Designing a minibinder against a bacterial cupin domain

The surface this binder covers is a stretch of strands and neighbouring loops on a bacterial cupin type-2 domain-containing protein, with a mix of hydrophobic, polar and charged side chains. The binder, a helical protein of 73 residues, meets it mainly with its first two helices.

Target sequence: MGNLWQLPDPLPDQEQFDLLLQNSNITLERIVSSGQITPAGEWYDQDRAEWVVLLQGKAEITYDTGELISLNQGDYLLIPARKKHRVTFTSQQPPCIWLALHFS

Starting binder sequence: QYTEEEYIRAITRARRRGYRLSRRLRERGDEEALAEFRRAYREFNRAVRRLGPDGEAEVLAALRRFEAILDNQ

Co-folded model of the target and the binder:
């Protein structure tokens, strides 16, 4: 049994990834971010689509087109396979709690 | 072949080792090693997400590479 709202104290310096489920079809992770972003000049470009929900905090995702998506608590997003994106903001107080599903 | 539980445990253990290493590098003020660790950590996490028909082998290869970086620090 687990609880998505329970965080380590203190939080690690890096984003924390908790692998909840993985098989050949899906990867399900909880991600905890607190100010970490995708470094400038780097992009996620994933073979699989990603459905992601922000359970806590505020965040921004930027596409390589320049489009910026602001996420608040409860917002979710489907990022298609091969759509380049960066996480360009994550709140620290409170930290972001994400639930991310990668699937084919 | 790893079971789903064995996969989760192996990846979780490597991530925990990574958290401890990054904390030590930061406390030591070793910014170059910390930057190198952060790049490796991102590449490892990307690999974990890329499962496909050959996915177990790819994840395990990425895990071995990441563990080698952890062992060298």
């Amino acid at each position: 049994m687990g609880n998505l709202w329970q965080l380590p104290d203190p939080l690690p310096d890096q984003e924390q990834f908790d692998l909840l489920l993985q098989n050949s079809n899906i990867t399900l992770e909880r991600i905890v971010s607190s100010g970490q972003i995708t470094p400038a000049g780097e992009w996620y470009d994933q073979d699989r689509a990603e459905w992601v929900v922000l359970l806590q905090g505020k965040a921004e995702i930027t596409y390589d087109t320049g489009e910026l998506i602001s996420l608040n608590q409860g917002d979710y997003l489907l990022i298609p396979a091969r759509k380049k994106h960066r996480v360009t903001f994550t709140s620290q107080q409170p930290p972001c709690i994400w639930l991310a599903l990668h699937f084919s | 072949q790893y079971t789903e539980e064995e996969y989760i445990r192996a990846i979780t253990r490597a991530r925990r080792r990574g958290y401890r290493l990054s904390r030590r590098l930061r406390e030591r003020g070793d910014e170059e090693a910390l930057a190198e660790f952060r790049r490796a950590y991102r590449e490892f996490n990307r690999a974990v997400r890329r499962l496909g028909p050959d996915g177990e082998a790819e994840v395990l290869a990425a895990l071995r590479r990441f563990e080698a970086i952890l062992d060298n620090q």

All structures and changes in binding here come from computation, not from measurement. Each round makes one or more swaps in the working design, the best binder so far, and is judged against it.

What does p.Arg42Leu do in helix 2? Predicted affinity decreases. Both side chains rest against the target's Pro39, but only arginine forms a salt bridge with its Glu42. Losing that charge pair is the likely cost.

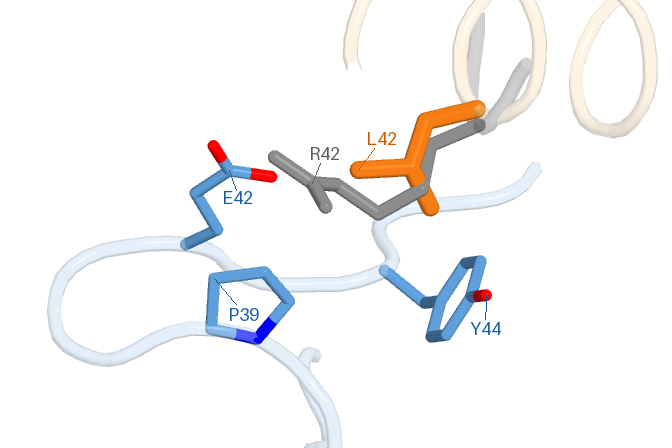
The p.Arg42Leu swap near the target's Pro39, Glu42 and Tyr44, with the old side chain gray, the new one orange and target residues blue. Dashes in these pictures mark polar contacts in a single prediction; a bond that most other predictions lack is treated as absent in the text.

How do p.Arg26Glu and p.Arg42Asn fare together? They come out far behind in the prediction. In helix 1, a salt bridge to the target's Asp13 gives way to two negative charges close together, while Asn42 keeps neither of arginine's contacts. The binder's Arg38 picks up Asp13, but its Arg49 loses a salt bridge to the target's Glu29. Poorer charge matching probably hurts, though the swaps cannot be weighed separately.

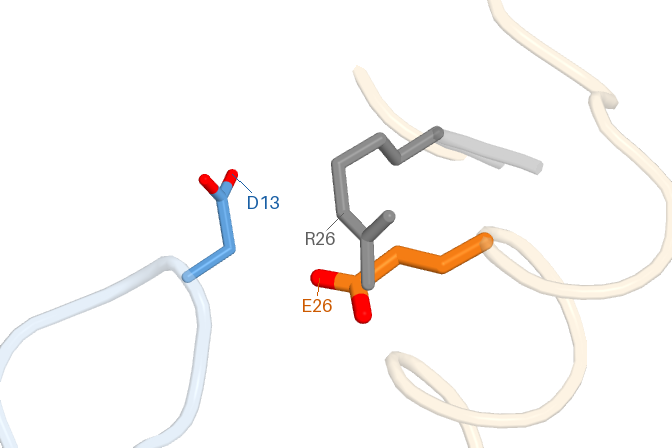
The p.Arg26Glu swap beside the target's Asp13.

What follows from pairing p.Arg23Asn with p.Asn45Arg? The pair lowers predicted affinity. In helix 1, Asn23 gains a hydrogen bond to the target's Asp13 backbone. In helix 2, Arg45 stays against the target's Phe17 and adds a salt bridge to Glu15 and a hydrogen bond to Tyr44. The binder's Arg42 slips off the target's Pro39, but the contacts, mostly gains, do not explain the result.

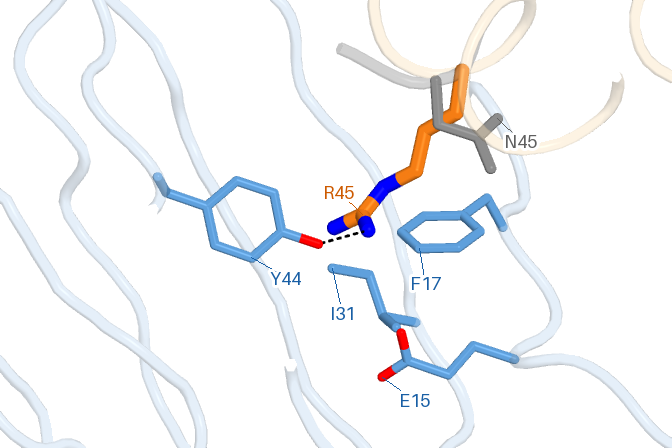
The p.Asn45Arg swap among the target's Glu15, Phe17, Ile31 and Tyr44.

And p.Asn45Leu on its own? It comes out behind in the prediction. Leucine seems a natural partner for the target's Phe17, yet asparagine already lies against that ring. Small gains and losses elsewhere offer no clear cause.

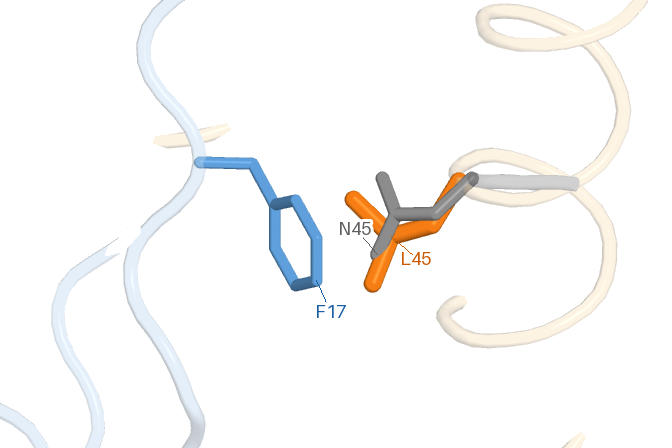
The p.Asn45Leu swap next to the target's Phe17.

What is the effect of p.Arg46Lys in helix 2? Predicted affinity is essentially unchanged, and the working design stays. Arginine pairs with the target's Glu42 and leans on its Tyr44, whereas lysine makes no lasting contact. Those interactions appear dispensable, perhaps because the binder's Arg42 still engages Glu42.

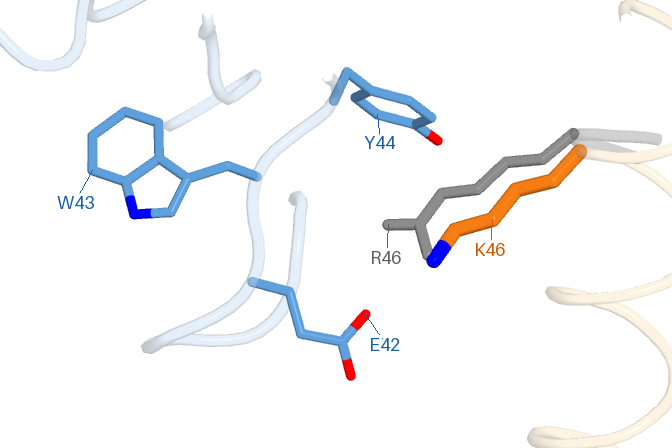
The p.Arg46Lys swap near the target's Glu42, Trp43 and Tyr44.

How does p.Thr12Asn fare in helix 1? Predicted affinity increases, and the swap enters the working design. Threonine has no consistent partner, but asparagine sits against the target's Asp18 and Leu19 and hydrogen bonds to the Leu19 backbone. The binder's Tyr7 also settles against the target's Leu19 and Gln22, while two contacts from helix 2 lapse. A short amide plausibly suits this strand by meeting its backbone while fitting closely against it.

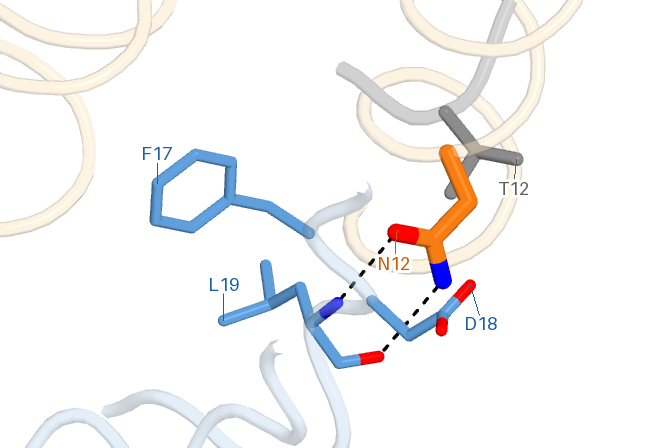
The p.Thr12Asn swap beside the target's Phe17, Asp18 and Leu19.

What happens with p.Tyr7Phe, also in helix 1? The prediction comes out about level, so tyrosine stays. Phenylalanine still touches the target's Gln22, but lacks the hydroxyl to hydrogen bond with it and loses contact with Leu19. Neither interaction seems essential.

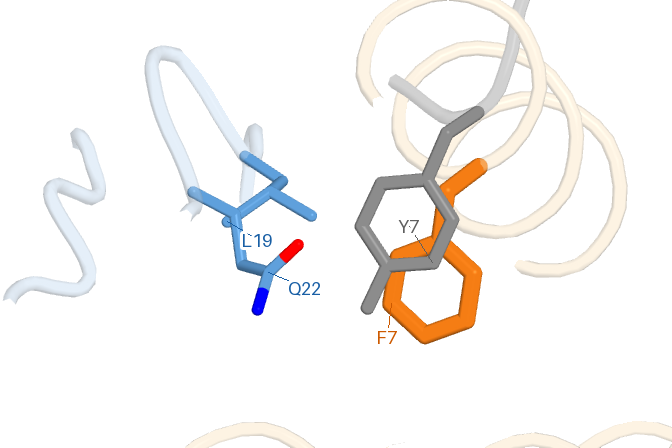
The p.Tyr7Phe swap near the target's Leu19 and Gln22.

What about p.Tyr7Gln at the same position? Predicted affinity holds steady, and the swap is not kept. Glutamine preserves the hydrogen bond to the target's Gln22 but gives up the ring's packing on Leu19 and Gln22. This position evidently tolerates quite different chemistry.

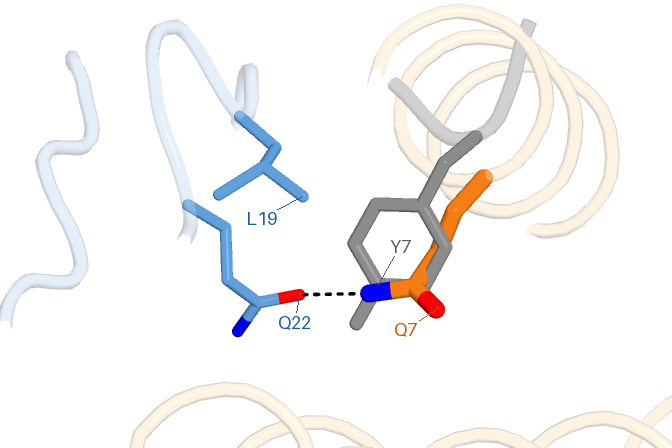
The p.Tyr7Gln swap near the target's Leu19 and Gln22.

How do p.Ile8Tyr and p.Arg15Ala act together in helix 1? The design falls behind in the prediction. Tyr8 extends isoleucine's contact with the target's Leu19 to Leu21 and Gln22, with a hydrogen bond to the Gln22 backbone. Ala15, however, only grazes the target's Phe17 and cannot replace arginine's salt bridge to Glu29. That loss may outweigh the added contacts, though neither swap is tested alone.

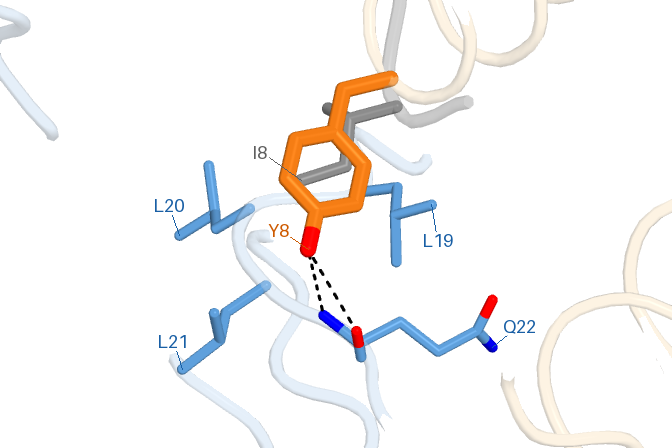
The p.Ile8Tyr swap along the target's Leu19, Leu20, Leu21 and Gln22.

What comes of p.Asn12Arg with p.Val59Phe? Predicted affinity drops. Arg12 keeps the hydrogen bond to the target's Leu19 backbone but not the close fit against Asp18 and Leu19, and the binder's Tyr7 loses its contacts. In helix 3, valine only brushes the target's Gln22 and phenylalanine finds no regular partner. The backbone bond alone may not be enough, although Phe59 could share the blame.

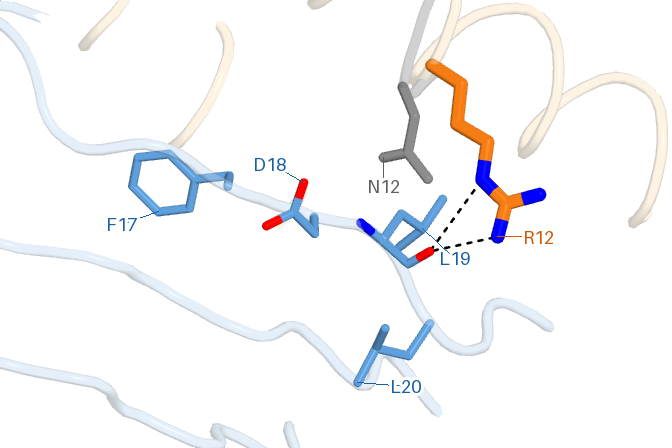
The p.Asn12Arg swap beside the target's Phe17, Asp18, Leu19 and Leu20.

Where do p.Arg15Gln and p.Phe37Leu leave the design? They put it behind in the prediction. Uncharged Gln15 loses the salt bridge to the target's Glu29 and scarcely reaches Phe17. In helix 2, Leu37 loses the contact that phenylalanine makes with the target's Gln14, and the binder's Tyr41 gives up its hydrogen bond to the target's Glu15 backbone. Either swap could be responsible.

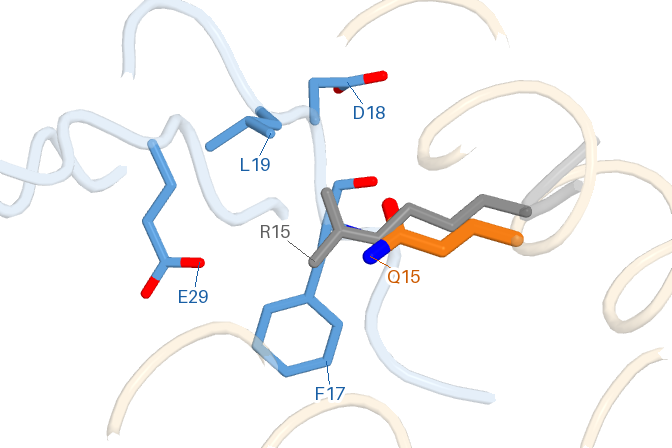
The p.Arg15Gln swap near the target's Phe17, Asp18, Leu19 and Glu29.

What is the result of p.Arg49Gln with p.Leu51Tyr? The pair comes out ahead in the prediction, and both join the working design. In helix 2, Gln49 trades a salt bridge with the target's Glu29 for a hydrogen bond and remains against His102. In the following loop, Tyr51 keeps leucine's contacts with the target's Gln22 and Ser24, adds Asn23, and replaces packing on Arg48 with a backbone hydrogen bond. Tyrosine may suit this polar patch, and the binder's Arg15 may supply enough charge for Glu29, but the credit cannot be divided.

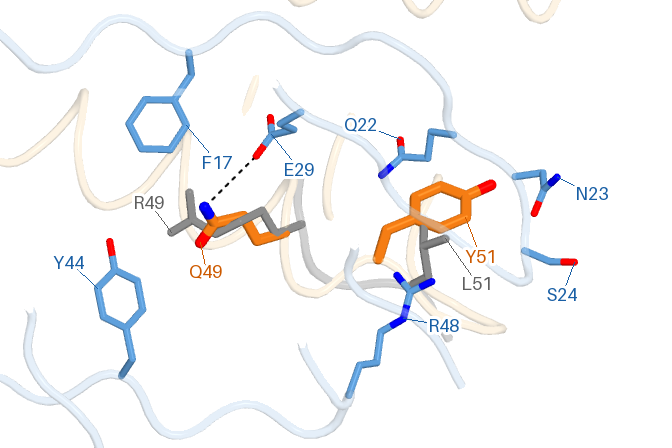
The p.Arg49Gln and p.Leu51Tyr swaps near the target's Gln22, Asn23, Ser24, Glu29 and Arg48.

How does the design respond to p.Arg42Ile and p.Gln49His? Its predicted affinity decreases. Ile42 keeps contact with the target's Pro39 but forfeits the salt bridge to Glu42. His49 still hydrogen bonds to the target's Glu29 but rests on Phe17 instead of His102, and several contacts with Gln22 lapse. The lost salt bridge echoes the leucine result, though histidine may contribute.

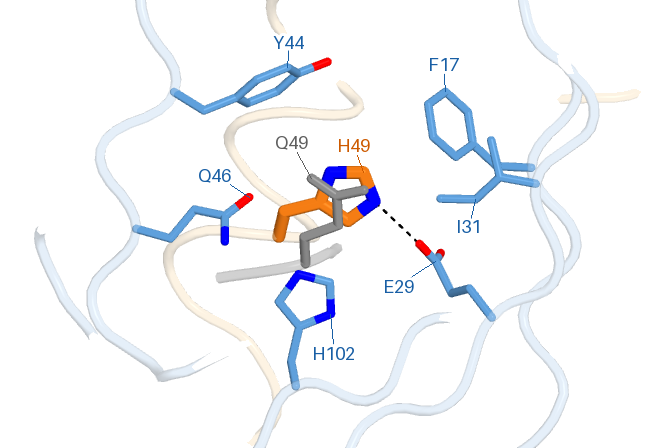
The p.Gln49His swap among the target's Phe17, Glu29, Tyr44 and His102.

What does p.Ser22Glu do in helix 1? It comes out behind in the prediction. Glutamate retains serine's hydrogen bond to the target's Gln14 and adds packing and a bond to that residue's backbone. It also brings a negative charge close to the target's Asp13 and leaves the binder's Phe37 off Gln14. Repulsion plausibly outweighs the extra contacts.

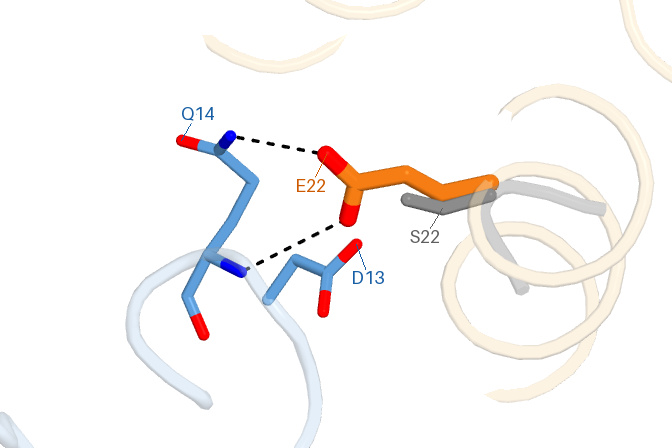
The p.Ser22Glu swap beside the target's Asp13 and Gln14.

What happens when p.Ile8Val accompanies p.Phe37Trp? Predicted affinity falls. Val8 still touches the target's Leu19, and Trp37 still touches its Gln14. With the same partners before and after, the contacts leave the decline unexplained.

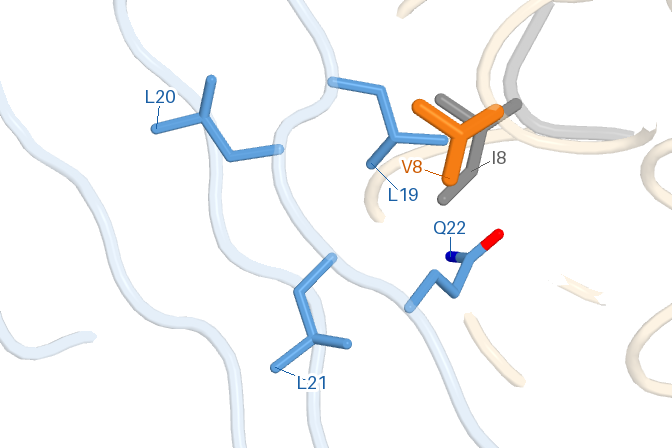
The p.Ile8Val swap near the target's Leu19, Leu20, Leu21 and Gln22.

How does p.Arg15Lys compare? It is about even in the prediction, so arginine remains. Lysine keeps both the packing on the target's Phe17 and the salt bridge to Glu29, and adds a hydrogen bond to the Phe17 backbone. Set beside the alanine and glutamine rounds, this suggests that a long, positive side chain is what counts.

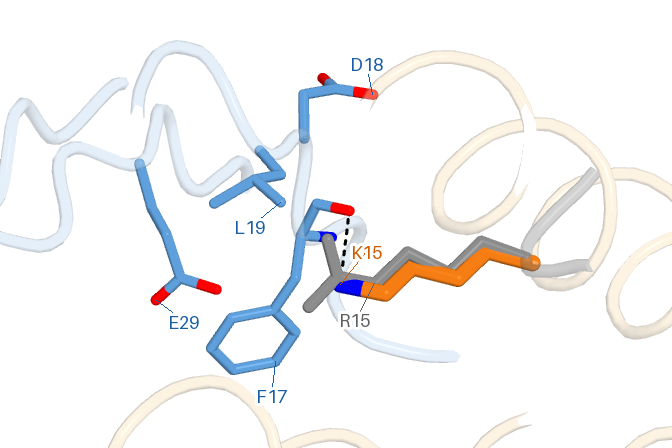
The p.Arg15Lys swap near the target's Phe17, Asp18, Leu19 and Glu29.

And p.Ile8Val by itself? Predicted affinity barely moves, and isoleucine stays. Valine maintains the hydrophobic contact with the target's Leu19. This points to Trp37, perhaps through its bulk, as the source of the earlier pair's decline.

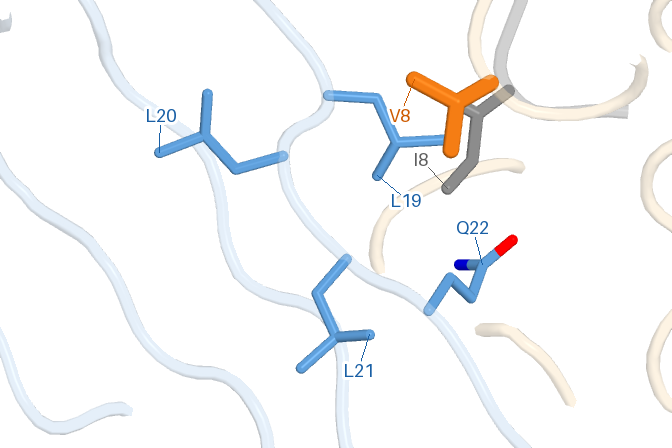
The p.Ile8Val swap, made alone, near the target's Leu19, Leu20, Leu21 and Gln22.

The best design overall carries p.Thr12Asn, p.Arg49Gln and p.Leu51Tyr. It comes out far ahead of the starting binder in the prediction, with a confidently modelled interface.

Final binder sequence: QYTEEEYIRAINRARRRGYRLSRRLRERGDEEALAEFRRAYREFNRAVQRYGPDGEAEVLAALRRFEAILDNQ

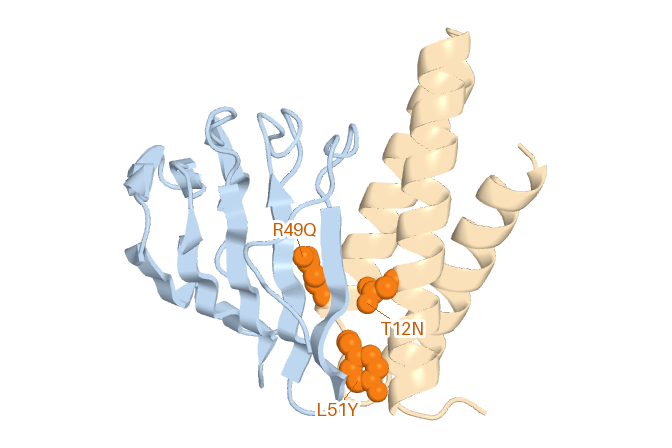
The whole final complex, with the target pale blue, the binder pale orange and side chains that differ from the start as orange spheres.

Along the target's strand from Phe17 to Leu19, the predictions favor a short amide at binder position 12 and a long, positive side chain at 15 that also reaches the target's Glu29. Hydrophobic binder residues at 8 and 11 cover Leu19, with isoleucine or valine serving at 8. The binder's Tyr19 and Tyr41 hydrogen bond to the target's backbone, though neither they nor position 11 are varied here.

At the target's acidic loops, the predictions favor binder arginine at 42, facing Glu42, and less certainly at 26, facing Asp13. They also favor keeping the binder's Ser22, Phe37 and Asn45, and combining Gln49 with Tyr51. Binder positions 7 and 46 are more forgiving. They disfavor negative charge near the target's Asp13, uncharged residues at binder position 42 and probably 15, leucine at 45 and probably tryptophan at 37. Extra contacts alone do not reliably raise predicted affinity.